Student: Which surface does this minibinder cover on its target, a glyoxalase/fosfomycin resistance/dioxygenase domain-containing protein from Cystobacterineae?

The target sequence is: MKSDTSIPLLPCVELAPTLEFYALLGFEVTYQQRSPNPYAATQREGAQLHFFGLKGLDPLKAFSSCLIIVDEVEELHARFLAALRKAYGRTPVRGLPRMTRMRKGQTRFTLTDPSGNALMFIRRDEPSGYGDDENTPTSILGKALKTARRLRDFKADDAAAAKVLDAALKKPDAGTEQEREQALAERAELAVALGEVPDPASP

The starting binder is: MKITVTLYMQMVPVKRRGGKIPRLERSPIQKAVLELESEEELKEFLKQGVKVKKLGDDYYMLTFRAKYKDLDVYIIVFVFVERS

Folding the sequences together gives this model.
Amino acid sequence: MKSDTSIPLLPCVELAPTLEFYALLGFEVTYQQRSPNPYAATQREGAQLHFFGLKGLDPLKAFSSCLIIVDEVEELHARFLAALRKAYGRTPVRGLPRMTRMRKGQTRFTLTDPSGNALMFIRRDEPSGYGDDENTPTSILGKALKTARRLRDFKADDAAAAKVLDAALKKPDAGTEQEREQALAERAELAVALGEVPDPASP
Amino acid sequence: MKITVTLYMQMVPVKRRGGKIPRLERSPIQKAVLELESEEELKEFLKQGVKVKKLGDDYYMLTFRAKYKDLDVYIIVFVFVERS
């Protein structure tokens, strides 16, 4: 069983009602904290979902989503459907929460939780897109990412790498969304390396 | 006034003293979009970070603490602001 895949992180308006909802679907809380910020980790049959409290979300306007790869998507849908019908008396098809139907032959379904997060459950046999293109980048973000990686790898200059990425990330339309996400992933690693994160010893 | 806020959220592992590296593999980046009505609402939103850093005029980083098993990890939220 492959249980070392990605771990989605989802914002939520209120942690406790969110955890109650996912408990209906079989997700058990494995860790919970209130301070310094509301956060919980949950799991169900090897699949993990992590939540953090973020006020100011409008659940009707939130556009957060994640992909969850499962082996037996039709069986999972049927189990979720049964649990939701038991809890709500009917299948919630609009509003929050809600879940899409699965027609015969479909390989995925979407659950929208009370905070407006869209969880797409996808059968494992779908191809994973792994585009590691080593061609010369033409975009501002692509060039910045290449430069930042060289600064990290050859000069060990994390501060300069962060500056290069920030200059590109500030610009609208500096590259594709995929390039933006790659640059932000690199920038997040630099934030940890540069100590731009909370002191773990301080409450 | 209309303030559109785009968030990119991820978890990042923490290196511990003693050479241990967290085994949190990858948190995919999650994206969200908010609408705020004022600069005051934006200020209150940004204060939620355990640590907040301004990286540009319309570009901020909020960081939060999290855990994976017994290992510390960080939640990092990049915030991009558009005003119209």

Tutor: Its strands lie across the target's C-terminal helices and proline-rich tail, and also reach parts of the N-terminal region. The structures are models, so every effect on binding is a prediction rather than a measurement.

Student: What happens with leucine in place of the binder's Lys51 and arginine in place of Met61?

Tutor: Predicted affinity is lower. In the parent, strand residue Lys51 hydrogen-bonds to the backbone of target Gly195, while Met61 rests against target Ala191 and Glu196. The mutant has no reliable modelled placement, and either swap could be responsible.

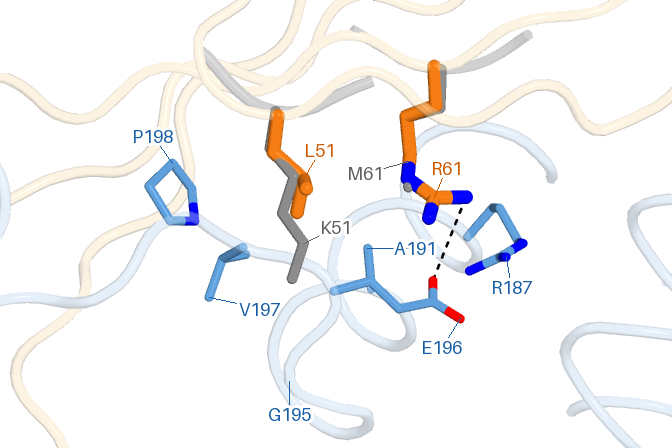
Leucine and arginine in place of Lys51 and Met61 near target Ala191, Gly195 and Glu196, with old side chains gray, new ones orange and target residues blue. Each close-up shows one of several predicted models, with close polar atoms joined by dashes; a bond that most other predictions lack is treated as absent in the text.

Student: And phenylalanine in place of Tyr74?

Tutor: The calculation shows little change. The ring still meets target Val197 and Pro198, but loses Val192 and a hydrogen bond to the Pro198 backbone. The hydroxyl seems dispensable.

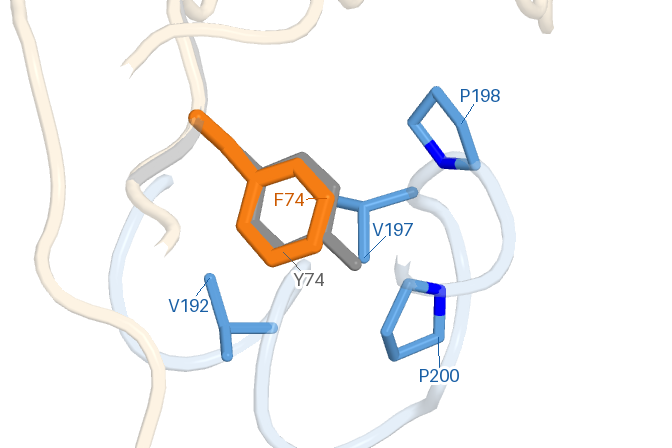
Phenylalanine in place of Tyr74, with target Val192, Val197 and Pro198.

Student: What about valine in place of Pro22?

Tutor: This mutant is more likely to bind, by the model, and becomes the parent. Neither residue holds a steady target contact. Nearby, binder Arg26 gains contact with target Ala185 and Glu189, though some contacts elsewhere disappear. Removing proline may let the loop settle differently.

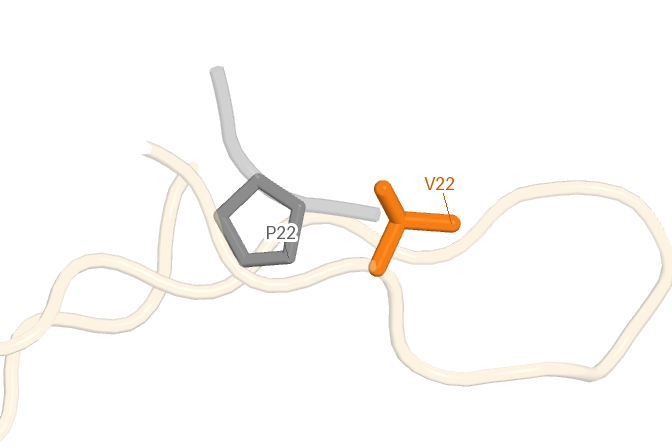
Valine in place of Pro22, with the old binder overlaid on the new pose and no target residue close enough to draw.

Student: How does arginine in place of Thr63 fare?

Tutor: It is strongly disfavored by the calculation. Threonine, on a strand, hydrogen-bonds to the backbone of target Glu196 and touches Val197. With arginine, the model cannot place the binder confidently. Perhaps the long side chain cannot fit where the tail runs so close.

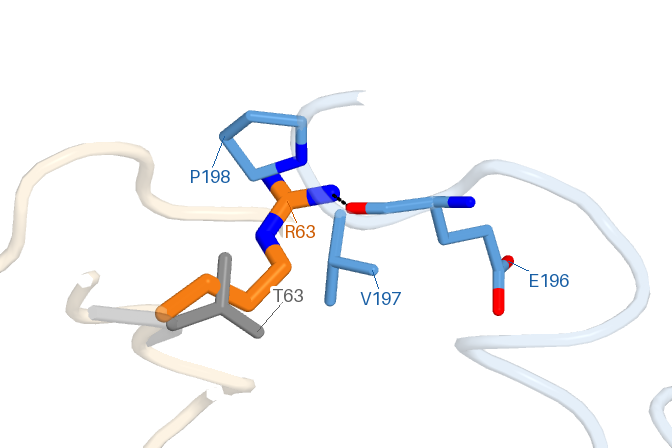
Arginine in place of Thr63, with target Glu196, Val197 and Pro198.

Student: Suppose we put isoleucine in place of both Gln10 and Val12?

Tutor: Predicted affinity is higher, and both swaps carry forward. On the first strand, position 10 keeps target Ala188 and adds Ala185, while position 12 extends from Val192 to Ala188 and Glu189. Branched hydrocarbon plausibly suits this alanine-rich helix face, though neither swap can be credited alone.

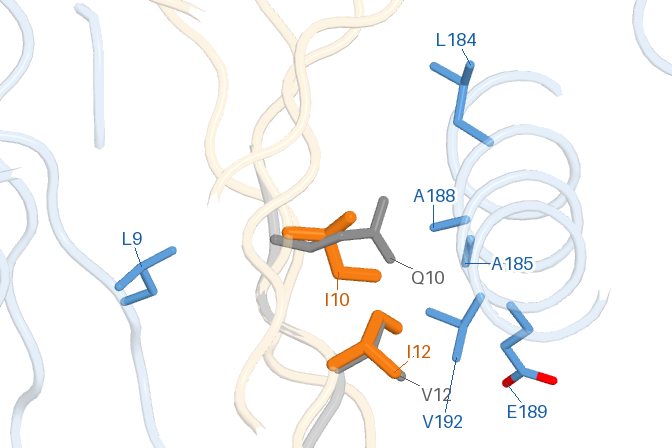
Isoleucines in place of Gln10 and Val12, with target Ala185, Ala188, Glu189 and Val192.

Student: What of leucine in place of both Met9 and Ala66?

Tutor: Predicted affinity stays about level, so the parent stands. Position 9 keeps target Pro11 but loses Phe52, which position 66 picks up alongside Tyr39. One hydrophobic contact may simply replace another.

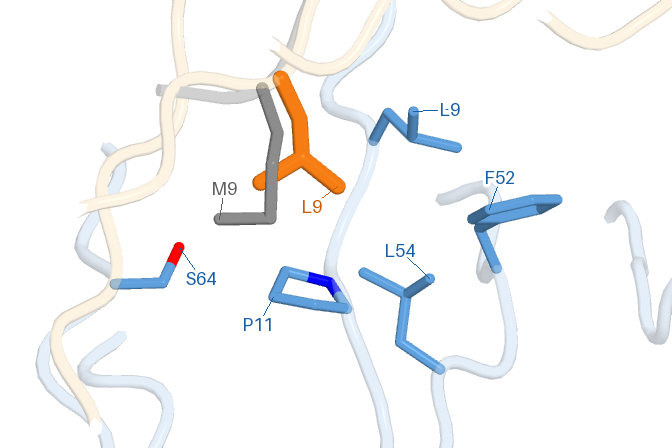
Leucine in place of Met9, with target Leu9, Pro11 and Phe52.

Student: And histidine in place of Glu25?

Tutor: The model hardly distinguishes them. This loop glutamate only grazes target Ser3 and Thr5, and histidine makes no lasting contact, so there seems little to lose.

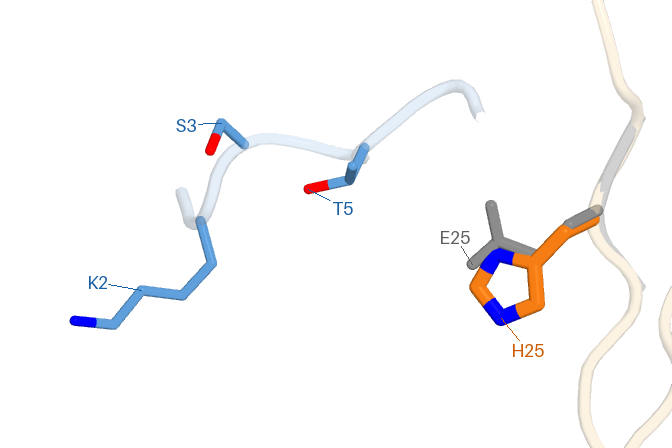
Histidine in place of Glu25, with target Lys2, Ser3 and Thr5.

Student: Next door, what about tyrosine in place of Arg26?

Tutor: The mutant is less likely to bind, by the model. Arginine lies against target Ala185 and forms a salt bridge with Glu189. Neutral tyrosine gives up both and merely brushes target Thr5, Ser6 and Ile7. A positive charge probably suits this acidic spot.

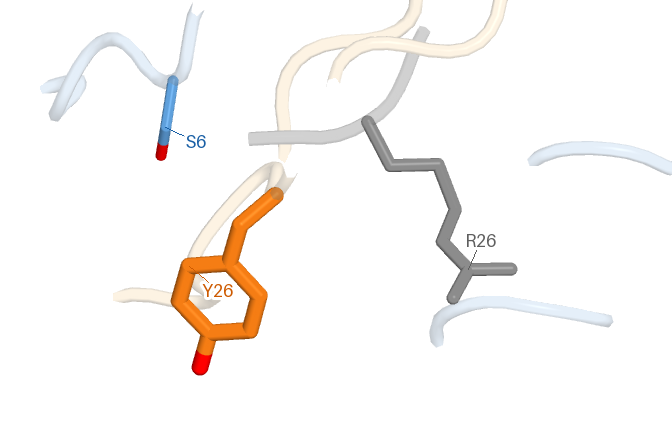
Tyrosine in place of Arg26 near target Ser6, with the old binder overlaid on the new pose.

Student: What does valine in place of Arg65 do?

Tutor: It is neither favored nor disfavored. Hydrogen bonds to the backbone of target Ser202 and Pro203 go, but valine keeps Pro36 and Pro198 and adds Pro200. This strand position also retains its main-chain bonds to target Gln33 and Asn37, which may explain the tolerance.

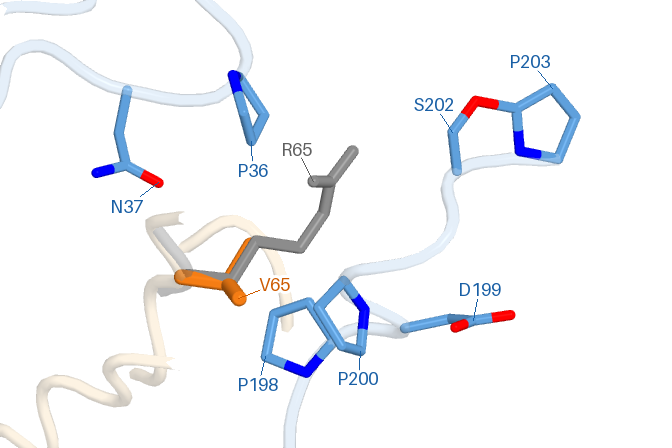
Valine in place of Arg65, with target Pro36, Asn37, Pro198 and Pro200.

Student: And glutamine in place of Leu34?

Tutor: The predicted result is much the same. Leucine skims target Gly56 and Leu57 from the second strand, and glutamine settles against Leu57. This position does not appear to need a hydrophobic side chain.

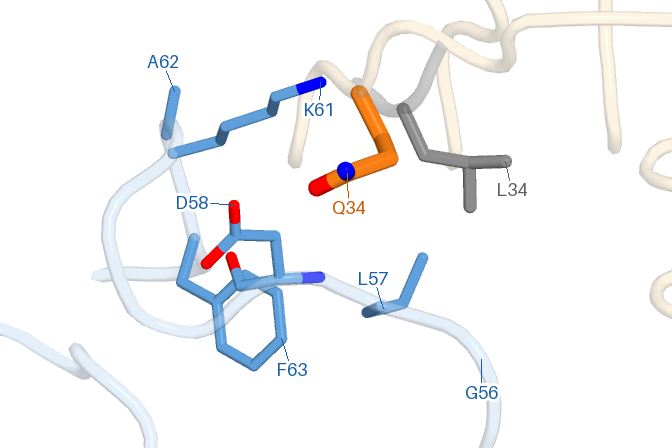
Glutamine in place of Leu34, with target Gly56 and Leu57.

Student: How about tyrosine in place of Phe80?

Tutor: Predicted affinity barely moves. The last strand's ring trades target Leu184 for Leu169 and Arg180, hydrogen-bonding to Arg180 and the Leu169 backbone. The new bonds may only repay the lost packing and the cost of taking a hydroxyl out of water.

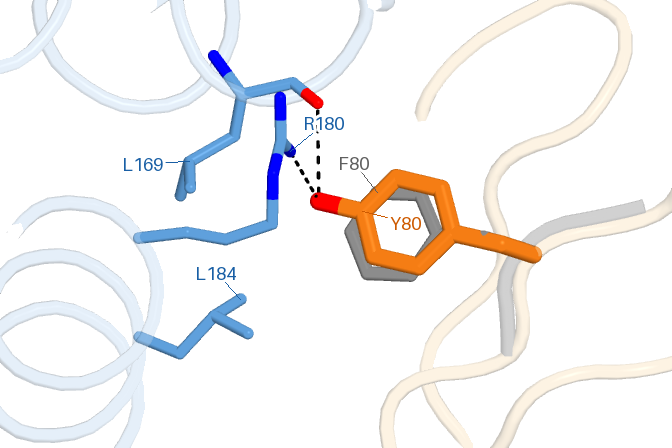
Tyrosine in place of Phe80, with target Leu169, Arg180 and Leu184.

Student: What follows from glycine in place of Arg16?

Tutor: The calculation favors it, making this mutant the parent. The loop arginine scarcely reaches target Pro200, and glycine has no steady contact. The binder shifts: its Arg65 gains target Pro200 and its Ile76 gains Val197, while its Met9 leaves Pro11 and Phe52, and its Ile10 leaves Ala185. Glycine's flexibility might permit this, but the contacts alone don't explain the gain.

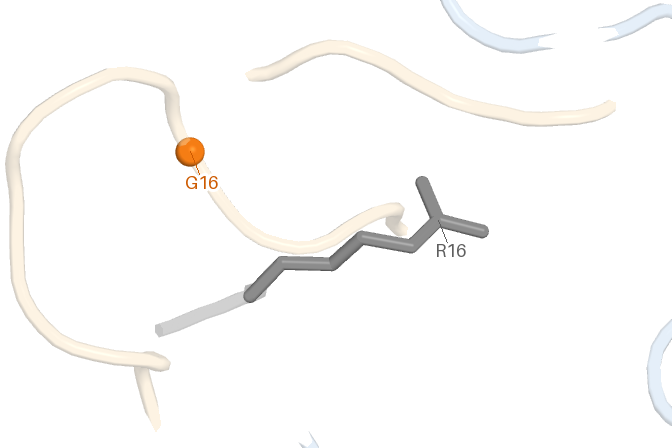
Glycine in place of Arg16, with the old binder overlaid on the new pose and no target residue close enough to draw.

Student: And phenylalanine in place of Tyr59?

Tutor: Binding is about as likely, by the model. This strand residue loses its hydrogen bond and contact with target Asp166 but stays against Leu169 and Lys170, suggesting that the ring matters more than the hydroxyl.

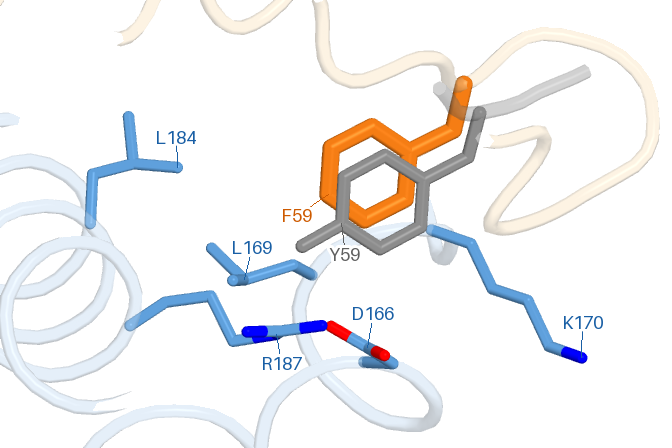
Phenylalanine in place of Tyr59, with target Asp166, Leu169 and Lys170.

Student: What about tryptophan in place of Phe64?

Tutor: The prediction is essentially unchanged. In the current pose, either ring only just reaches target Pro198 from its strand, so the extra bulk finds no new partner.

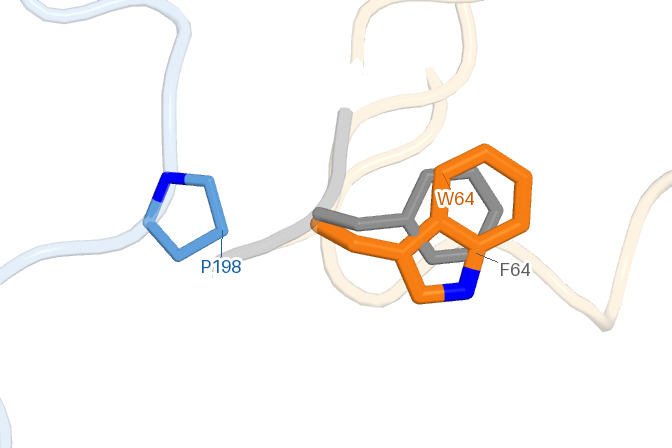
Tryptophan in place of Phe64, with target Pro198.

Student: And glutamate in place of Tyr8?

Tutor: That lowers predicted affinity. From the first strand, tyrosine hydrogen-bonds to target Glu177 and covers Arg180 and Leu184. Glutamate keeps Leu184 and forms a salt bridge with Arg180, but loses Glu177. The bridge apparently cannot make up for the ring, and nearby target glutamates may repel the charge.

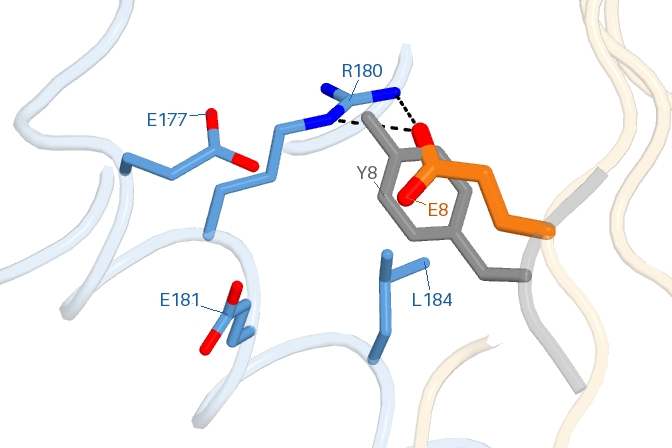
Glutamate in place of Tyr8, with target Glu177, Arg180, Glu181 and Leu184.

Student: What if we put glycine in place of Lys53 and glutamine in place of Tyr74?

Tutor: This mutant is far less likely to bind, by the model. Lys53 sits near the like-charged target Arg187 but forms a salt bridge with Glu196, which glycine cannot. Tyr74 covers target Val192 and Val197, whereas glutamine just grazes Pro198. The pose moves, and binder Ile10 and Ile12 lose helix contacts. Since phenylalanine was tolerated at 74, losing the ring may matter, but so may losing the bridge or loosening a strand with glycine.

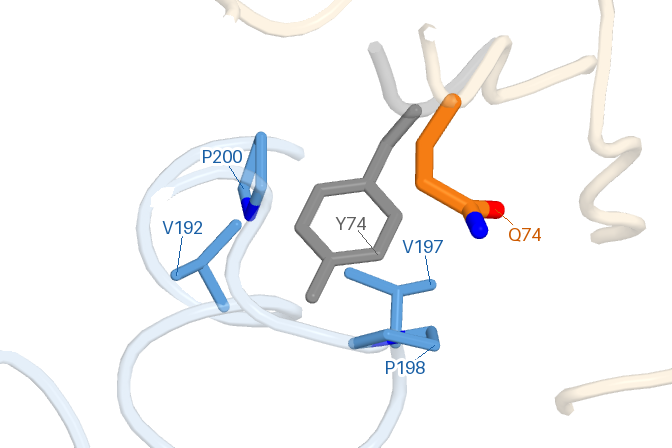
Glutamine in place of Tyr74, with target Val192, Val197 and Pro198.

Student: And tyrosine in place of Phe78?

Tutor: The swap is disfavored by the calculation. Both rings reach from the last strand to target Leu184, Arg187 and Ala188, and tyrosine adds hydrogen bonds to the backbone of the latter two. The contacts don't explain the drop, though burying a hydroxyl against an already hydrogen-bonded helix could be costly.

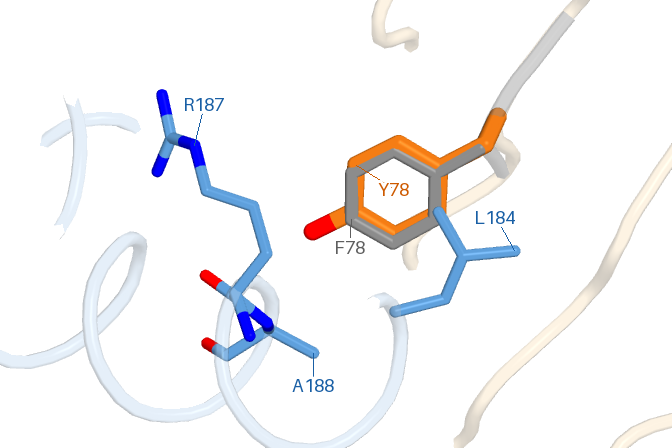
Tyrosine in place of Phe78, with target Leu184, Arg187 and Ala188.

Student: Which design comes out best overall?

Tutor: The one with valine in place of Pro22, isoleucine in place of Gln10 and Val12, and glycine in place of Arg16. Its predicted affinity is far higher than the starting binder's, and its interface is modelled confidently.

Its sequence is: MKITVTLYMIMIPVKGRGGKIVRLERSPIQKAVLELESEEELKEFLKQGVKVKKLGDDYYMLTFRAKYKDLDVYIIVFVFVERS

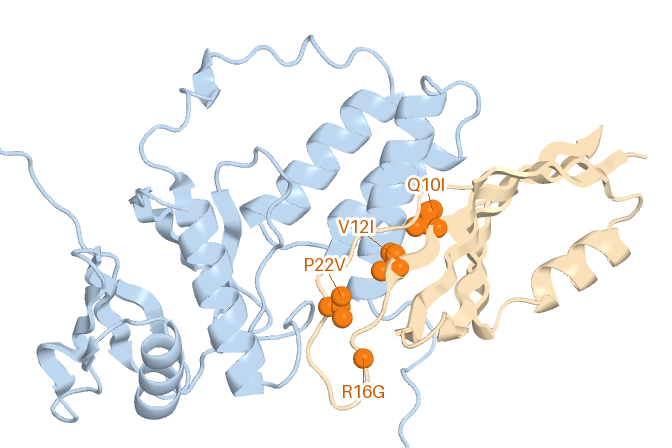
The final complex, with the target pale blue, the binder pale orange and side chains that differ from the start as orange spheres.

Student: So what does this target want from a binder?

Tutor: The predictions favor hydrophobic cover for the target helix from Leu184 to Val192, supplied by binder Ile10, Ile12 and Phe78. Around it, they favor tyrosine at binder position 8, facing target Glu177 and Arg180, and arginine at 26, facing target Glu189. Binder positions 59, 74 and 80 accept either phenylalanine or tyrosine.

Along the target's tail, they favor compact threonine at binder position 63 and keeping binder Lys51, Lys53 and Met61, although those were changed only in paired swaps. In the binder's loop, glycine at 16 and valine at 22 are preferred without steady contacts of their own.

The calculation argues against arginine at binder position 63, glutamate at 8, tyrosine at 26 or 78, and the paired swaps at 51 and 61 or at 53 and 74. An added hydrogen bond or salt bridge does not by itself raise predicted affinity here.